Q: The target is coenzyme PQQ synthesis protein D (PqqD) from Actinomycetes, and the site is a patch of strands and adjoining loops.

Target sequence: METFLRSELELAVTEYGAVLLDLRDGQYWQLSRTAARVVQALRDGRGRDGAVADLTSHFDVAVERARQDVDTLLDELRSAGLAVR

Starting antibody Fv: VH: EVQLQESGPSLVKPSQTLSLTCSVTGDSKSRSIWSWIRKFPGNKLEYMGYIVLPDLAFYHPSLKSRISITRDTSKNQYYLQLNSVTTEDTATYYCARYGGDYWGQGTSVTVSS VL: DIVLTQSPATLSVTPGDSVSLSCRASQSVGDRLHWYQQKSHESPRLLIKYASERLSGIPSRFSGSGSGTDFTLSINSVETEDFGMYFCQQMYQPPYTFGGGTKLEIK

Predicted complex (target, then binder):
């Protein structure tokens, strides 16, 4: 099951992470540094597995925790209407 | 329902600062992005900029040296400042939500001696 | 900057006519092309977003088509309340820009 971000979202990097700009609905979403990396992996087409790999390699965290964090964020993105599937 | 209302002076002298306020009511969302757009005589529209966070705004490059867009979240107000105005800044000024689904009624500003 | 060229500058028509308004972009904007109506003494009103998505409450006689550089707004059977200015806007790449407009007027 592949999760894709809506194509009209723009990502702006900030000191504390990033902001997603939703061009369709005129809304923004603040992202933590961890969330920003997950979103970037999805934008790059590297999917859930790429996001998990980014977290484990960059933050030196356990794979199981990285999976949980990615899955939680994917659920939040879907609930907010920011993801396709 | 979301409603936007622009307010400020209708006449400004050249070299002064134009200051406008957009007051927003009825917005139930906490993450809206607000824009300023102006319409020149002759029906030419210019997207001046928009504000996301108090410290994160985006501006038209030709205005970047003299524009400031700020916000007061507690009042649901956001502000346009345009420094060093000339007669070429004479326009109707609108505030709008970033996606363009809500616009204020506009405020006419004339820059003249 | 991405330049949007609207044509014709003026369309003079009789109510009941069907019309097409053109917007051409100086480079591809994908589907990030939006259409506004502005009547005299009113604010712009968003009609169509993303080239072809009609907003809720907009009559079905309005439709949009195109992608990339060539876009069309169609009005089937123009009604008297449709007269006014029509603008296209791109939101593909900052600075976001508008076309010069087409005036739809009664013949």
């Amino acid at each position: 099951m592949e999760t894709f971000l809506r194509s009209e979202l723009e990502l702006a990097v900030t000191e504390y992470g990033a902001v997603l700009l939703d061009l369709r609905d005129g809304q923004y979403w603040q992202l933590s540094r961890t969330a920003a990396r997950v979103v970037q992996a999805l934008r790059d087409g590297r999917g859930r597995d790429g996001a998990v790999a980014d977290l484990t390699s960059h933050f030196d965290v356990a794979v199981e925790r990285a999976r949980q964090d990615v899955d939680t964020l994917l659920d939040e993105l879907r609930s907010a209407g920011l993801a396709v599937r | 329902e979301v409603q936007l209302q622009e307010s400020g002076p209708s006449l400004v002298k050249p070299s002064q600062t134009l200051s406008l306020t957009c007051s927003v009511t009825g917005d139930s969302k906490s993450r809206s992005i607000w824009s300023w757009i102006r319409k020149f005589p002759g029906n030419k529209l210019e997207y001046m900029g928009y504000i996301v966070l108090p410290d994160l705004a985006f501006y038209h490059p030709s205005l970047k040296s003299r524009i400031s867009i700020t916000r007061d979240t507690s009042k649901n107000q956001y502000y346009l400042q345009l420094n060093s105005v000339t007669t070429e800044d004479t326009a109707t000024y609108y505030c709008a939500r970033y996606g363009g689904d809500y616009w204020g009624q506009g405020t006419s500003v004339t820059v003249s001696s | 900057d991405i330049v949007l060229t609207q044509s014709p500058a003026t369309l003079s028509v009789t109510p009941g006519d069907s019309v097409s308004l053109s917007c051409r972009a100086s480079q591809s904007v994908g589907d990030r092309l939006h259409w506004y109506q502005q009547k005299s003494h009113e604010s712009p009103r968003l009609l169509i977003k993303y080239a072809s998505e009609r907003l809720s409450g907009i009559p079905s006689r309005f439709s949009g088509s195109g992608s990339g550089t060539d876009f069309t707004l169609s009005i089937n059977s123009v009604e008297t309340e449709d007269f006014g200015m029509y603008f296209c806007q791109q939101m593909y790449q900052p600075p976001y820009t508008f076309g010069g407009g087409t005036k739809l007027e009664i013949k």

How do they meet?

A: Every structure and outcome here is a computed prediction, with no binding measured. Numbering is sequential along each chain; binder residues carry VH or VL, and the rest are the target's. VH R31 and VH I33 form backbone-to-backbone hydrogen bonds with Y28 and G26. CDR-H2 covers V19, L21 and Y28, while VL lies by E8 and R24.

Q: The first step is VH F58Y, where the phenylalanine grazes A12. Is predicted binding up, down or flat?

A: Up, making this the incumbent. The tyrosine has no steady contact, so the cause is unclear. Elsewhere, VH R71 gains a hydrogen bond to Y28 and VL R32 a salt bridge to E8, while CDR-H1 loses some contacts.

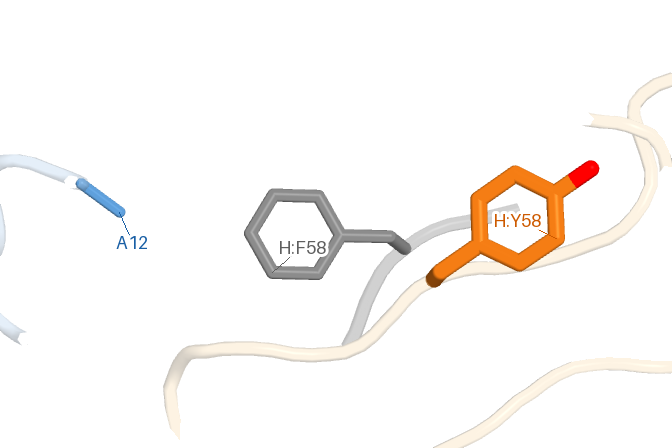
VH F58Y near A12, with the old side chain gray, the new one orange and target residues blue. Only one of the repeated predictions is pictured each time, with dashes for its possible hydrogen bonds; the description keeps to bonds found in a majority of the models.

Q: Next come VH V52F, VH L53D and VL Y96F. The valine rests on L21 and Y28, the leucine on V19, Y28 and Q30, and the tyrosine brushes L23. Does this improve, impair or maintain binding?

A: It likely impairs it greatly. No reliable pose emerges. Added bulk or charge may disrupt the hydrophobic patch, but the mutations cannot be judged separately.

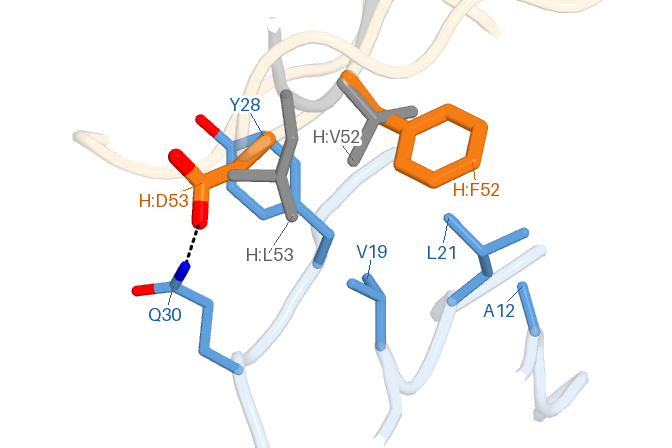
VH V52F and VH L53D with V19, L21, Y28 and Q30.

Q: VH R31P and VH I33Q change the backbone partners of Y28 and G26, and VL R32N changes the salt-bridge partner of E8. How does this fare against the incumbent?

A: It is predicted to fare far worse, with no dependable placement. Proline lacks an amide hydrogen and may spoil the backbone pairing, though either other mutation could contribute.

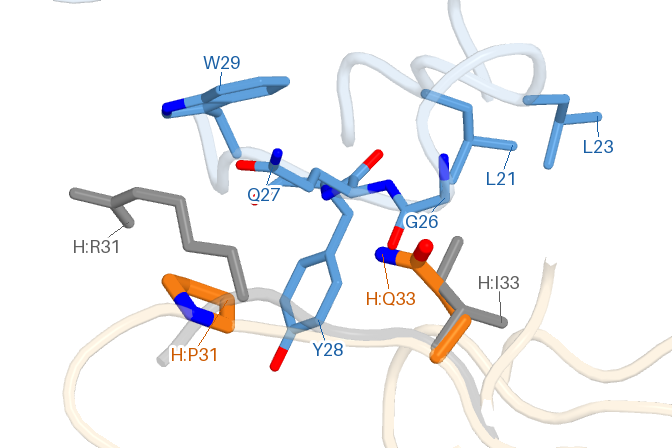
VH I33Q and VH R31P, overlaid on the earlier pose, with G26, Q27, Y28 and W29.

Q: VH V52N alone replaces the valine against L21 and Y28. Up, down or flat?

A: Sharply down, by prediction, and the pose is uncertain. A polar amide probably suits this greasy surface poorly.

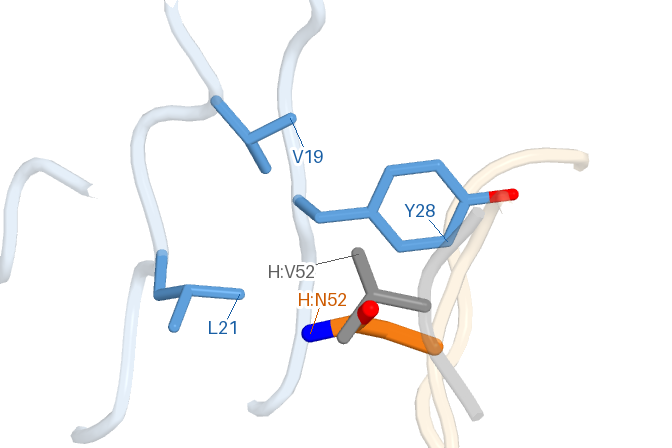
VH V52N with V19, L21 and Y28.

Q: VH S32R replaces a serine that skims G26 and Y28. What is your estimate?

A: It likely maintains binding, and the incumbent stays. Arginine hydrogen-bonds to the D25 backbone, but VL Y50 loses its bond to the R24 backbone, perhaps an even trade.

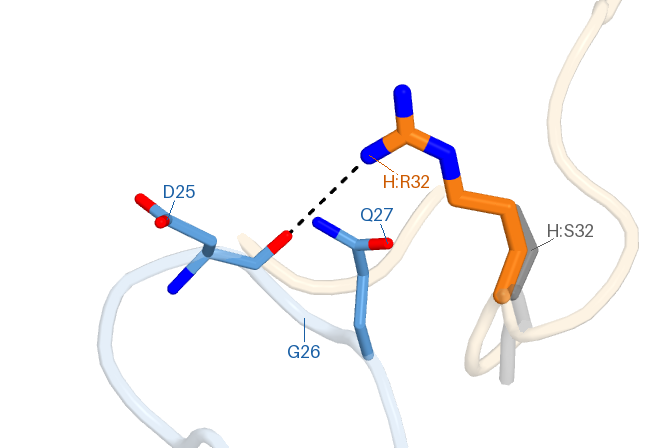
VH S32R with D25, G26 and Q27.

Q: VH S32G changes that serine too, alongside VL R32Q and VL Y50N, whose old side chains bond with E8 and the R24 backbone respectively. How does it fare?

A: Worse, in the prediction. Glycine makes only light contact, glutamine nothing steady, and asparagine just reaches E8. VL E53 also loses its salt bridge to R24, so a weaker VL grip is a plausible cause.

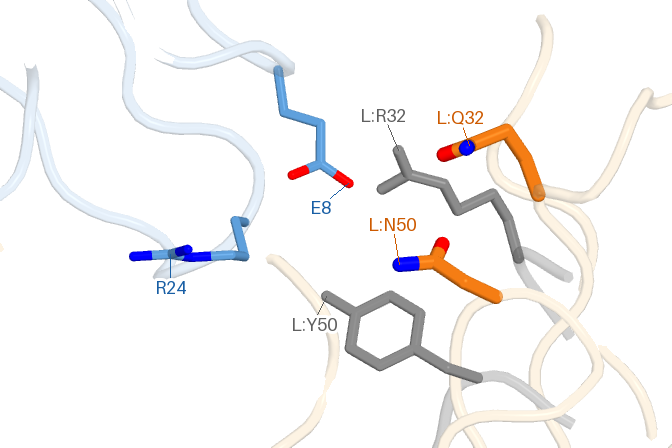
VL Y50N and VL R32Q with E8 and R24.

Q: VH S32R returns at the serine skimming G26 and Y28, now with VH G99T, at a glycine without steady contact. Up, down or flat?

A: Predicted binding is up, and both mutations join the incumbent. Threonine settles against D25, while arginine only brushes D25 through Y28. Since arginine alone is flat, threonine probably supplies the gain, at least in this pairing.

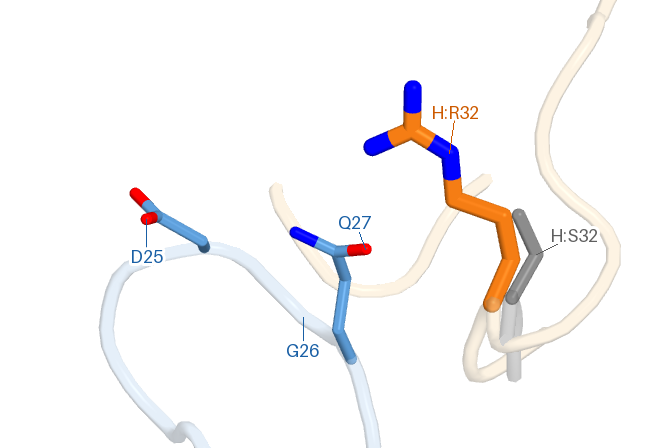
VH S32R beside D25, G26 and Q27.

Q: Take VH I33H and VH L53Y. The isoleucine lies against G26 and Q27, the leucine against Y28 and Q30. Do they improve, impair or maintain binding?

A: They likely impair it severely. Histidine adds a hydrogen bond to the Q27 backbone and tyrosine one to Q30, while VH R71 loses its bond to Y28. These contacts hardly explain the drop; the rings may fit poorly.

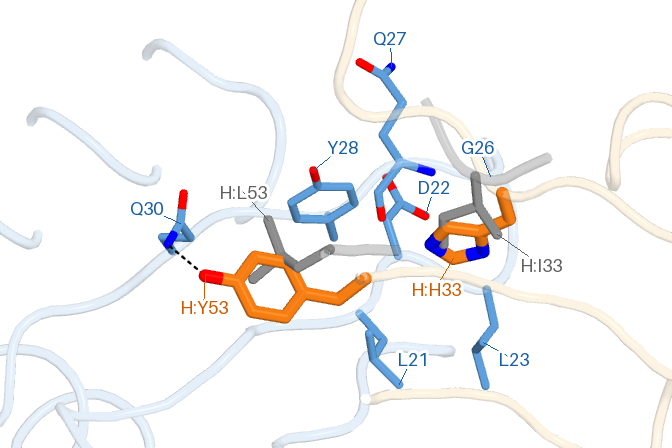
VH I33H and VH L53Y with G26, Q27, Y28 and Q30.

Q: How do VH I33N and VH L53E fare, starting from those same contacts?

A: They are predicted to fare worse. The pose changes, leaving asparagine on L21 and glutamate on Y28, without the G26 backbone bond. One or both positions may need a nonpolar side chain.

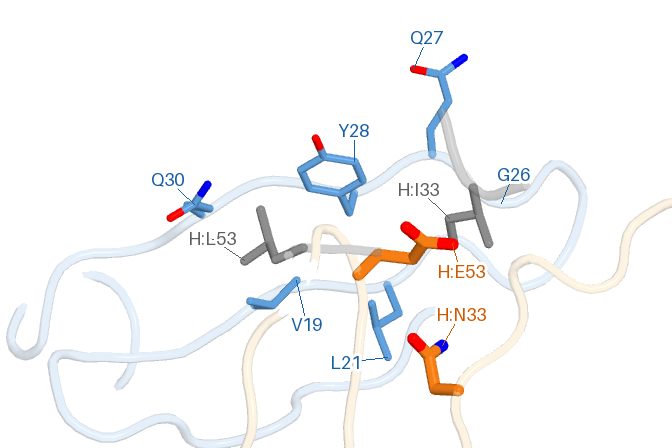
VH L53E and VH I33N with L21, G26, Y28 and Q30.

Q: VH R32K replaces the arginine brushing D25 through Y28, and VH L56G the leucine covering V19. Up, down or flat?

A: Far down, as modelled. The binder sits differently, with lysine against Y28 and glycine holding nothing. Uncovering V19 may be responsible, though that mutation is not isolated.

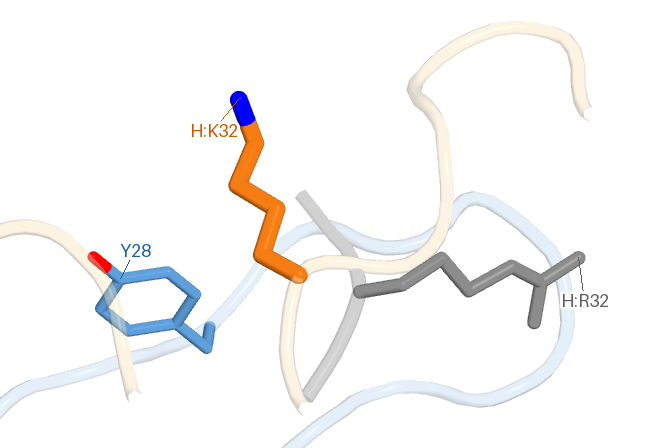
VH R32K with Y28, the old binder overlaid on the new pose.

Q: What is your estimate for VH Y50D, at a tyrosine with no lasting target contact?

A: It likely maintains binding and is not kept. Aspartate makes no steady contact either, which may explain the tolerance. On the other chain, VL Y50 gains a hydrogen bond to E8.

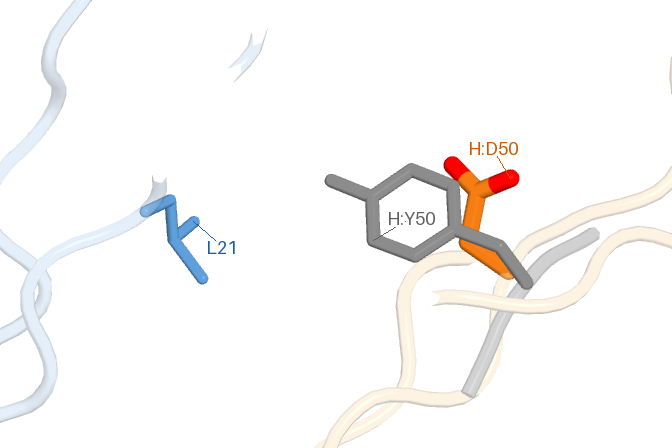
VH Y50D with L21.

Q: Consider VH R32W, VH Y98W and VL R32L. The old residues respectively graze D25 through Y28, rest on L23 and G26, and pair with E8. How does this fare?

A: Worse, as computed. VH W32 meets Q27, VH W98 adds a hydrogen bond to the L23 backbone, and VL L32 lies against R24. Losing the E8 salt bridge may outweigh these gains and a new bridge from VL D31 to R24.

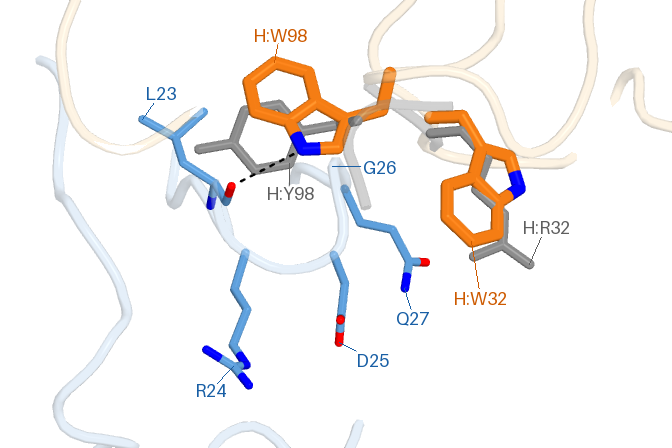
VH Y98W and VH R32W with L23, G26 and Q27.

Q: VH S30Y changes a serine in faint contact with Y28. Up, down or flat?

A: Flat in the prediction, so the incumbent stands. Tyrosine touches Y28 just as faintly, suggesting the ring adds little.

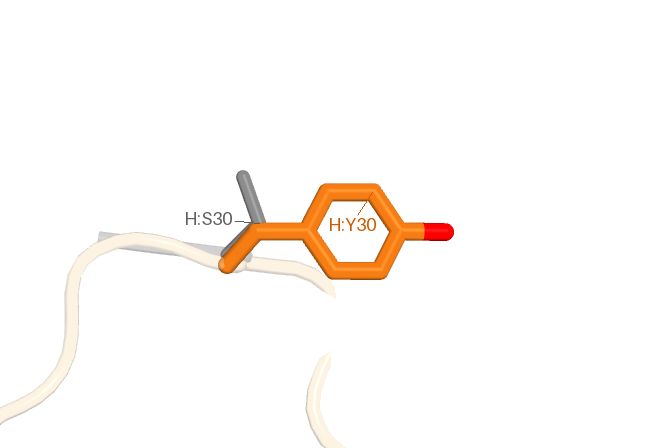
VH S30Y, with no target residue near enough to draw.

Q: VH V52E replaces the valine on L21 and Y28, and VL R32M the arginine paired with E8. Do they improve, impair or maintain binding?

A: They likely impair it greatly. In a different pose, glutamate hydrogen-bonds to the target's S32 and methionine meets the target's R33. Charge at the hydrophobic patch and the lost salt bridge could both contribute.

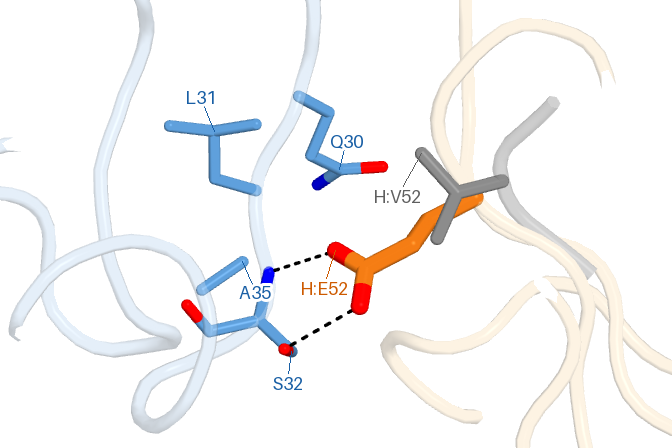
VH V52E with target Q30, L31, S32 and A35, the old binder overlaid on the new pose.

Q: VH K29N replaces a lysine grazing Q27, while VL M91K and VL P94F change residues without steady contacts. How does this fare?

A: It is predicted to fare better and becomes the incumbent. Asparagine hydrogen-bonds to Q27, while neither new VL residue engages. VH Y58 now meets L21 and VL Y50 bonds to E8, though VH R71 releases Y28. The new contacts may help, but no single mutation can be credited.

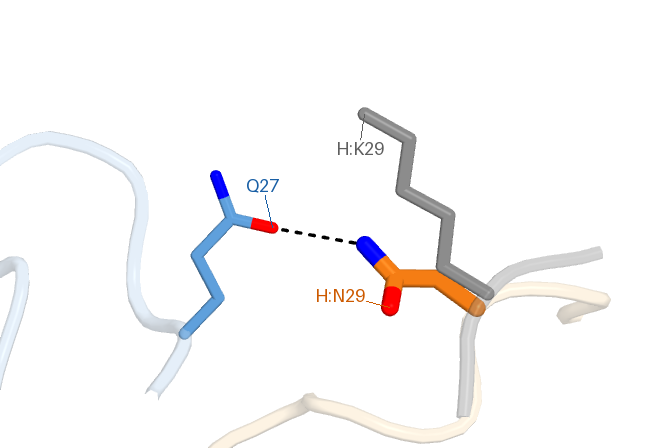
VH K29N with Q27.

Q: Which design is best overall?

A: This incumbent, carrying VH K29N, VH S32R, VH F58Y, VH G99T, VL M91K and VL P94F. It is predicted to be far better than the start, with moderate confidence in its interface.

Its sequence: VH: EVQLQESGPSLVKPSQTLSLTCSVTGDSNSRRIWSWIRKFPGNKLEYMGYIVLPDLAYYHPSLKSRISITRDTSKNQYYLQLNSVTTEDTATYYCARYTGDYWGQGTSVTVSS VL: DIVLTQSPATLSVTPGDSVSLSCRASQSVGDRLHWYQQKSHESPRLLIKYASERLSGIPSRFSGSGSGTDFTLSINSVETEDFGMYFCQQKYQFPYTFGGGTKLEIK

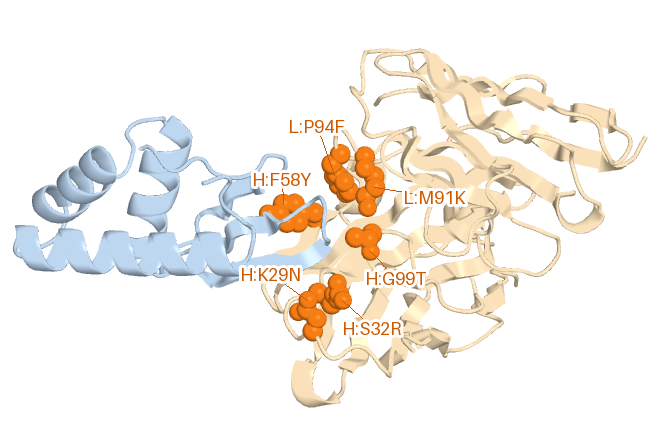
The final complex, with the target pale blue, the binder pale orange and side chains changed from the start as orange spheres.

Q: What does this target want from a binder?

A: The predictions favor backbone pairing from VH R31 and VH I33 to Y28 and G26, beside aliphatic side chains at VH 52, 53 and 56 covering V19, L21 and Y28. Around that core, they favor VL R32 as a positive partner for E8 and a small threonine at VH 99 against D25. The best design also places VH Y98 on L23, VL Y50 by E8 and R24, and a polar VH N29 at Q27.

They argue most directly against polarity at VH 52. Combined mutations also caution against proline at VH 31, rings or polar groups at VH 33 and 53, glycine at VH 56, and removing the charge at VL 32. Extra hydrogen bonds alone do not ensure better predicted binding.